Mutating a minibinder against PraB

The target is PraB, the protein activator of alkane oxidation.

Target sequence: MIKTLSFAAAAFATVAMASPSFAQSFSPSSGSVSGSGSVTLSQTVSATCNVSVTASPLSATSAPIPTRSITPGSITCLAVAPTGAWGAAVVPGSTTSIALTIGANTVANDPCYGTVVVAWNNATNTATFNNNALPPINPTGRNCTIVRGSIRIPGLQIL

Starting binder sequence: SRRMEALFQKSKRRLAEALLTGDMAALPAVFVEAFAAYEQILEDEDGTEGITEEEFEDMFEPFVDAVYASILEDLRNQ

In silico complex, binder last:
Amino acid sequence: MIKTLSFAAAAFATVAMASPSFAQSFSPSSGSVSGSGSVTLSQTVSATCNVSVTASPLSATSAPIPTRSITPGSITCLAVAPTGAWGAAVVPGSTTSIALTIGANTVANDPCYGTVVVAWNNATNTATFNNNALPPINPTGRNCTIVRGSIRIPGLQIL
Amino acid sequence: SRRMEALFQKSKRRLAEALLTGDMAALPAVFVEAFAAYEQILEDEDGTEGITEEEFEDMFEPFVDAVYASILEDLRNQ
Repeated sequence: MIKTLSFAAAAFATVAMASPSFAQSFSPSSGSVSGSGSVTLSQTVSATCNVSVTASPLSATSAPIPTRSITPGSITCLAVAPTGAWGAAVVPGSTTSIALTIGANTVANDPCYGTVVVAWNNATNTATFNNNALPPINPTGRNCTIVRGSIRIPGLQIL
Repeated sequence: SRRMEALFQKSKRRLAEALLTGDMAALPAVFVEAFAAYEQILEDEDGTEGITEEEFEDMFEPFVDAVYASILEDLRNQ
């Protein structure tokens, strides 16, 4: 009577119930979503730019953003270009935040790249920026600041 | 003011030259130098007490957009 299921079931049950490391996930958790919005990027000179993104492929916790564009807006946006690989990720423990890995070369030609955690609203599918700082790519450079703005990504939720 | 009008005309010439020749690499210098002059003129003529750098930047964006609109109007009239 000592065989088989008793020991295996107990061990797996304990491990399976121990911890939900990822309480949050994207919905949908596969395929792609696209979004657009406007942000004001500041470093010496500010630029209020239109931003478009496509996040693909979605997973439960992250998505690369292989397609992104920054266009006028303000004409100062002609001097702004995206830098680096962009992406999005859930923030463990939060359905009202989203982590965005983004970057830009600025009007001052001092590029930034990094991850910011910004407000997310499931009801409006909107990421909202408020004075979020991106570190400089160059060690002697200055932060960029996304002073304000939002990107709406219809169909995306964080559950 | 006369200094602000002079800055407008200088910025217009520099921006137009960069756009018409496709010299996108010139744009940072055009914008950064124009902003520095813009800020200095406002400080000298109006004072800056209580004005944040963000507020200067926000005032500058429509100034540059007006420069661009003036370039477009000149091109439309040629």

All structures and effects on binding here come from structure prediction, so they are plausible estimates and not measurements.

Round 1. The mutation is E to D at position 57, in helix 3 of the binder, where the glutamate hydrogen-bonds to target S42, lies against T44 and V45, and bonds to S46 through its own backbone. Predicted binding is about the same, so the starting design remains the parent sequence. The aspartate hydrogen-bonds to target S42 and S46 and packs against S46 instead of T44 and V45, while binder F31 picks up target I75. The gains and losses seem to cancel.

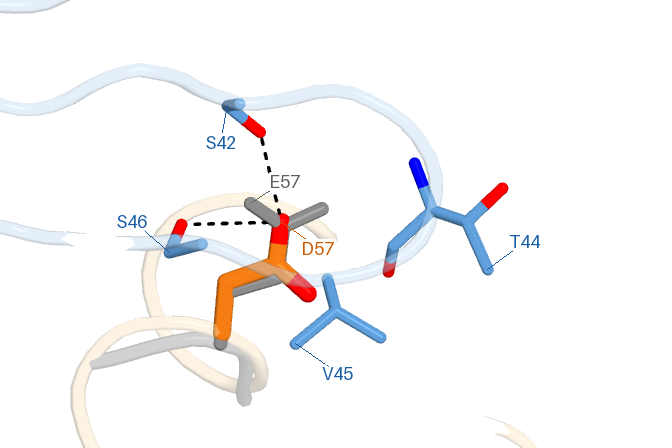
E to D at position 57, with the old side chain in gray, the new one in orange, and target S42, T44, V45 and S46 in blue. The close-ups each come from a single predicted structure, whose polar contacts are dashed; the text counts only contacts that most of the models share.

Round 2. E to Q at position 61 alters a helix 3 glutamate that rests on target S46 and A47 and hydrogen-bonds to the backbone of A47 and T48 and to the T48 side chain. The variant is expected to be a much weaker binder, and it has no reliable placement on the target. A carboxylate accepts hydrogen bonds at both oxygens, so turning one into a donor group probably spoils the match to this strand.

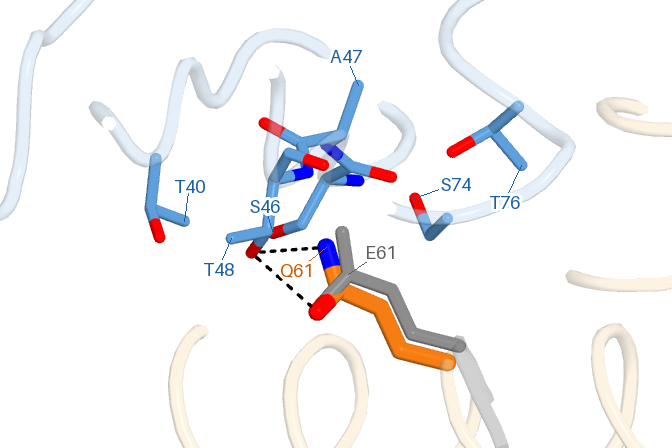
E to Q at position 61, with target S46, A47, T48 and S74.

Round 3. Binder E53, in helix 3, only grazes target T44, and the mutation is E to L at position 53. A much weaker binder is predicted, with no well-defined bound pose. So slight a contact does not explain the drop, although a larger hydrophobic group may be unwelcome at the rim of the interface.

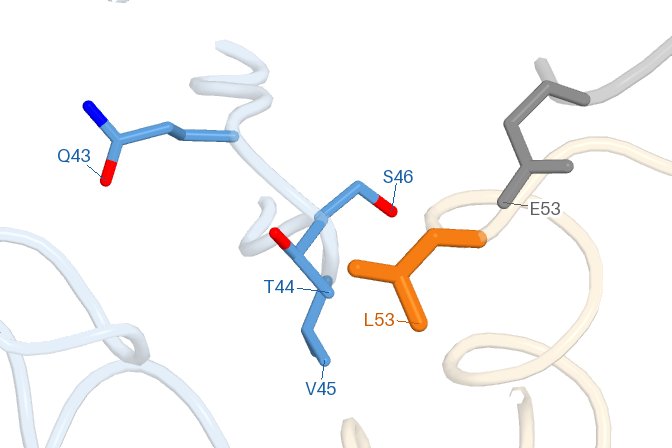
E to L at position 53, overlaid on the parent pose near target Q43 and T44.

Round 4. E to L at position 61 replaces the glutamate that hydrogen-bonds to target A47 and T48. This design is expected to bind far more weakly than the parent sequence, and its position on the target is uncertain. The leucine side chain cannot hydrogen-bond at all. Together with the glutamine result, this suggests that the site depends on the carboxylate.

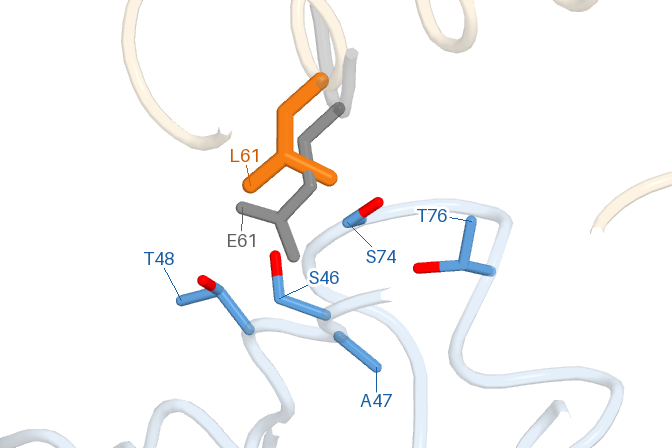
E to L at position 61, laid onto the parent pose beside target S46, A47 and T48.

Round 5. In helix 1, L to F at position 19 changes a leucine in marginal contact with target L78. The expectation is a much weaker binder. No dependable complex emerges, and the contacts offer little explanation. The leucine may matter mainly for how the binder's own helices fit together.

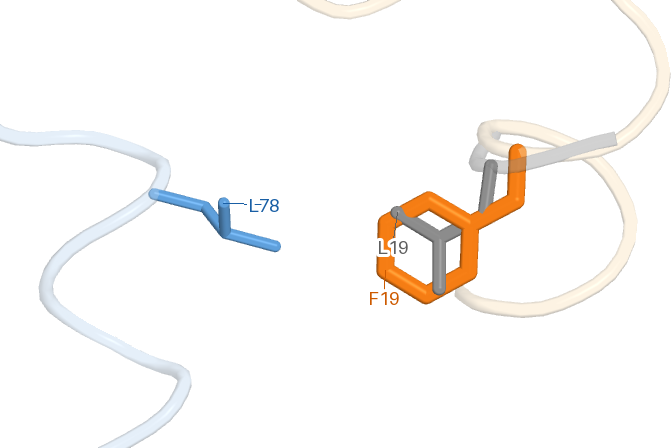
L to F at position 19, superimposed on the parent pose with target L78.

Round 6. The mutation is V to W at position 32, where the helix 2 valine sits against target A108. Binding is predicted to be far weaker, and the binder cannot be placed with confidence. The indole is probably too bulky for a spot where a small side chain lets the helix approach the target loop.

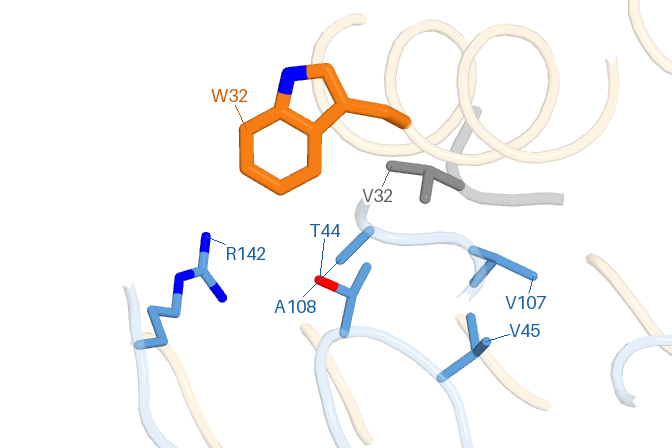
V to W at position 32, with target T44, V45, V107 and A108.

Round 7. D to M at position 65 swaps out a helix 3 aspartate that touches and hydrogen-bonds to target S74 and also bonds to the backbone of I75. The result is expected to be a much weaker binder, without a trustworthy pose. Target I75 begins a short helix, where free backbone NH groups typically favor an acceptor such as aspartate, and methionine is likely a poor substitute.

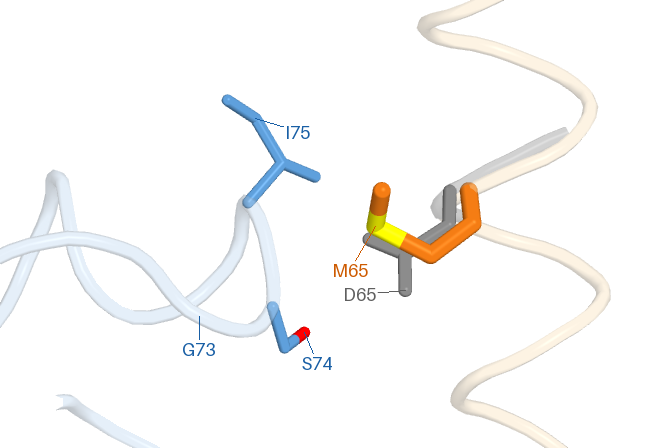
D to M at position 65, overlaid on the parent pose near target G73, S74 and I75.

Round 8. The same aspartate, with its bonds to target S74 and I75, is mutated again, as D to F at position 65. Here too the prediction is a far weaker binder with an unsettled pose. Neither a flexible nor an aromatic hydrophobic side chain serves, which points to the hydrogen bonds as this position's contribution.

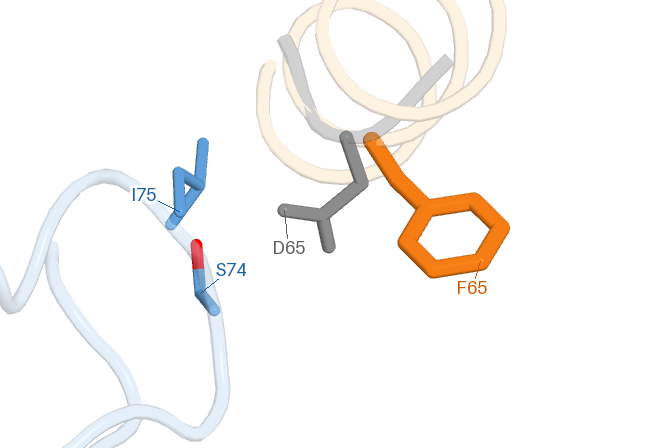
D to F at position 65, laid onto the parent pose with target S74 and I75.

Round 9. F to H at position 35 changes a helix 2 ring that lies against target T44 and V45. The variant is expected to be a stronger binder and becomes the parent sequence. Histidine keeps both contacts and adds a hydrogen bond to the T44 backbone, so the likely gain is a ring that also satisfies a polar group on this loop. Elsewhere, binder F31 reaches target I75 and binder V32 leaves target A108. Binder E57 gives up target S42 and T44 but bonds to the S46 backbone.

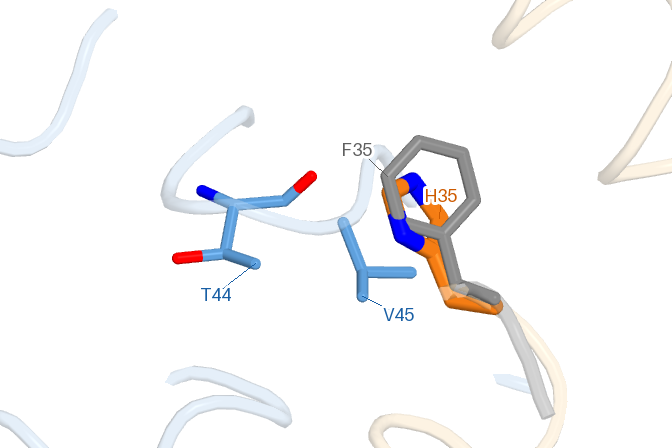
F to H at position 35, beside target T44 and V45.

Round 10. Binder F31, in helix 2, nestles among target I75, T76, A79 and V107, and the mutation is F to R at position 31. A far weaker binder is expected, and no convincing bound arrangement appears. Arginine would bring a charge into a largely nonpolar patch and take away the ring that fills it, probably a double cost.

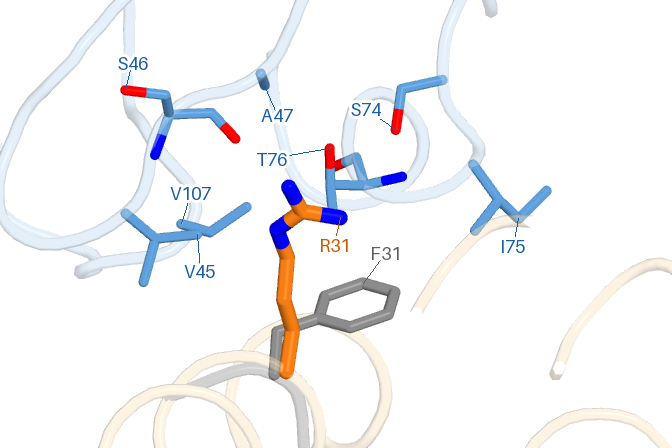
F to R at position 31, superimposed on the parent pose among target I75, T76 and V107.

Round 11. One turn earlier in helix 2, L to Q at position 27 replaces a leucine that leans on target L78. Predicted binding is much weaker, and the pose is unreliable. Glutamine is similar in size but polar, so the loss of a water-excluding contact between two leucines is a plausible cause.

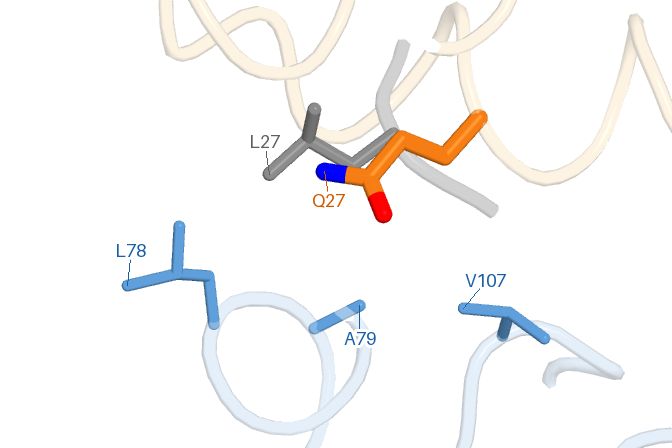
L to Q at position 27, with target L78, A79 and V107.

Round 12. The mutation is V to M at position 64, a helix 3 site that contacts target I75 and T76. This is expected to give a stronger binder, and M64 joins H35 in the parent sequence. Methionine touches only target T76, so added contacts do not account for the gain. Its flexible chain may fit the surface better, and it generally suits a helix more than the beta-branched valine does.

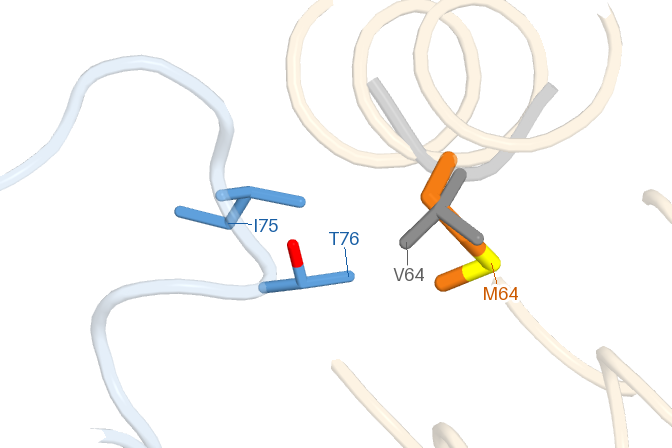
V to M at position 64, next to target I75 and T76.

Round 13. L to R at position 19 returns to the helix 1 leucine that just brushes target L78. Compared with the parent sequence, the variant is predicted to be a much weaker binder, with no secure placement. Both an aromatic and a charged replacement fare badly here, which fits a role in supporting the binder's fold, though the target contacts cannot confirm it.

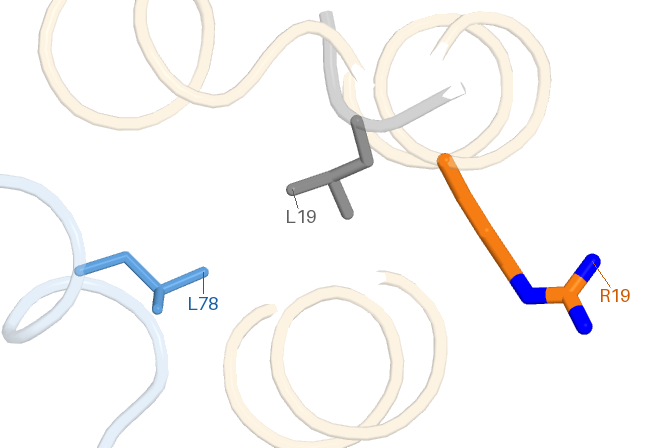
L to R at position 19, overlaid on the parent pose near target L78.

Round 14. In the current parent sequence, binder E57 rests on target S46 and hydrogen-bonds to its backbone. The mutation is E to N at position 57. A stronger binder is expected, and N57 is carried forward. Asparagine bonds to the backbone of both target T44 and S46 and packs against V45 and S46. Binder H35 also gains packing with target T44, binder E54 meets target V147, and binder E61 bonds to target S46, while binder P28 loses target V107. Since the similarly sized aspartate makes little difference in round 1, albeit in another background, the benefit probably lies in an amide that both donates and accepts hydrogen bonds.

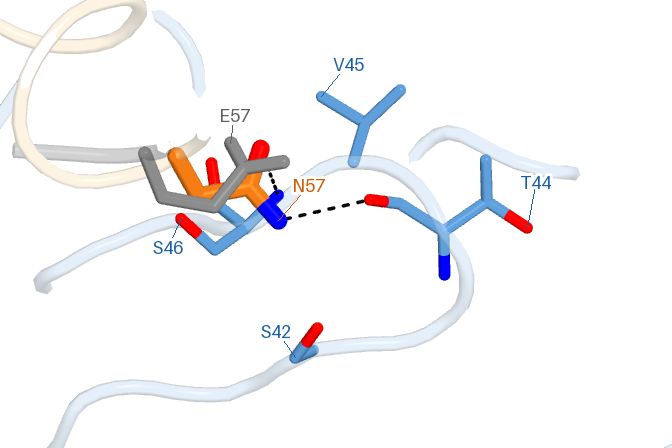
E to N at position 57, with target S42, T44, V45 and S46.

Round 15. M to Y at position 64 exchanges the methionine that lies on target T76. The design is expected to be a weaker binder, so methionine stays. Tyrosine contacts target I75 in place of T76, suggesting that the large, rigid ring cannot settle where the flexible chain does.

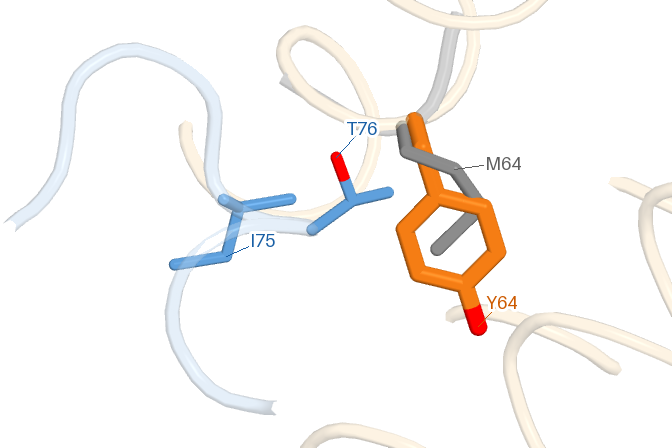
M to Y at position 64, beside target I75 and T76.

Round 16. Binder D58, in helix 3, forms a salt bridge with target R148, and the mutation is D to P at position 58. The prediction is a weaker binder. Proline makes no lasting contact with the target, and binder E54 also loses its own salt bridge to target R148 and its packing with V147. Besides removing a charge, proline may distort the helix enough to displace the residue one turn away.

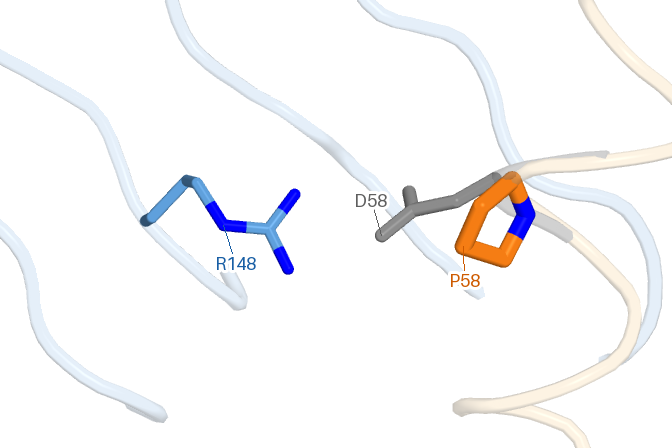
D to P at position 58, with target R148.

Round 17. Y to A at position 68 trims a helix 3 tyrosine that touches target I75. The variant is expected to bind about as well as the parent sequence, which is kept. Alanine still reaches target I75, although binder M64 loses its contact with target T76. The aromatic ring appears to add little.

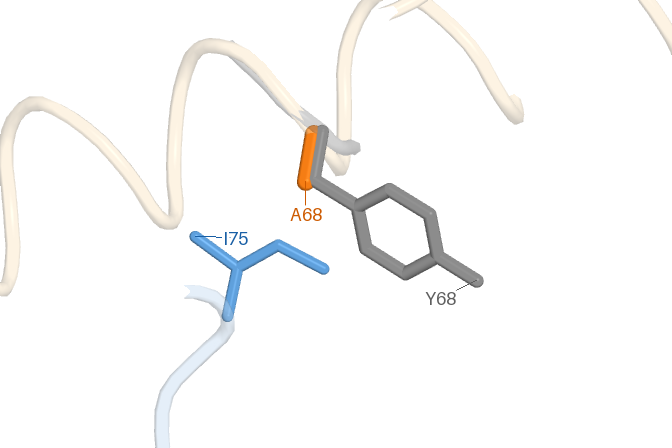
Y to A at position 68, next to target I75.

Round 18. E to T at position 53 revisits the glutamate at the fringe of target T44. Expected binding is essentially unchanged, and the mutation is not carried forward. Threonine has no consistent target contact. The charge therefore seems dispensable, and the drop in round 3 more likely reflects leucine itself, though the parent sequence differs between the two rounds.

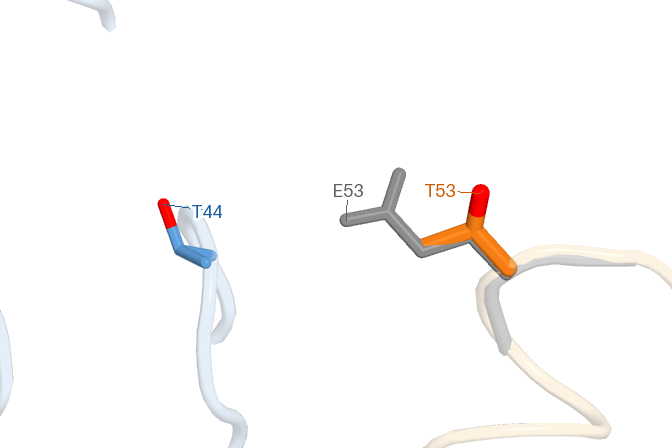
E to T at position 53, near target T44.

The best design combines F to H at position 35, E to N at position 57 and V to M at position 64. It is expected to be a much stronger binder than the starting design, and its interface is predicted with confidence.

Final binder sequence: SRRMEALFQKSKRRLAEALLTGDMAALPAVFVEAHAAYEQILEDEDGTEGITEEEFNDMFEPFMDAVYASILEDLRNQ

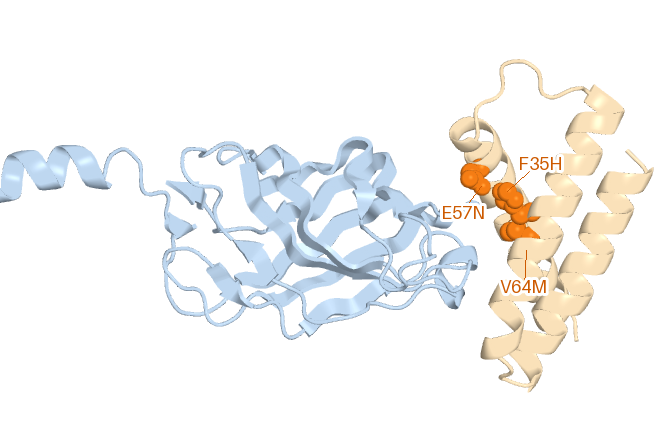
The whole final complex, with the target in pale blue, the binder in pale orange, and side chains that differ from the start as orange spheres.

Against PraB, the predictions favor a binder that pairs a nonpolar patch with hydrogen bonds to exposed target backbone. On helix 2, they favor hydrophobic L27 against target L78, aromatic F31 among target I75, T76, A79 and V107, and a compact residue at position 32 by the target loop holding V107. At position 35, they prefer a polar ring that can both pack and bond to the backbone of target T44.

On helix 3, the preference is for a short amide at position 57 facing the backbone of target T44 and S46, a carboxylate at 61 for target S46 to T48, and another at 65 for the backbone of target I75. Acidic residues at 54 and 58 pair with target R148, and flexible methionine suits position 64 over target T76. Position 68 tolerates alanine, and position 53 tolerates threonine.

The predictions disfavor giving up the carboxylates at binder positions 61 and 65, putting polar or charged groups at 27 or 31, and placing large rings at 32 or 64. They also argue against proline at 58, leucine at 53 and replacing binder L19, even though the last two sites hardly meet the target.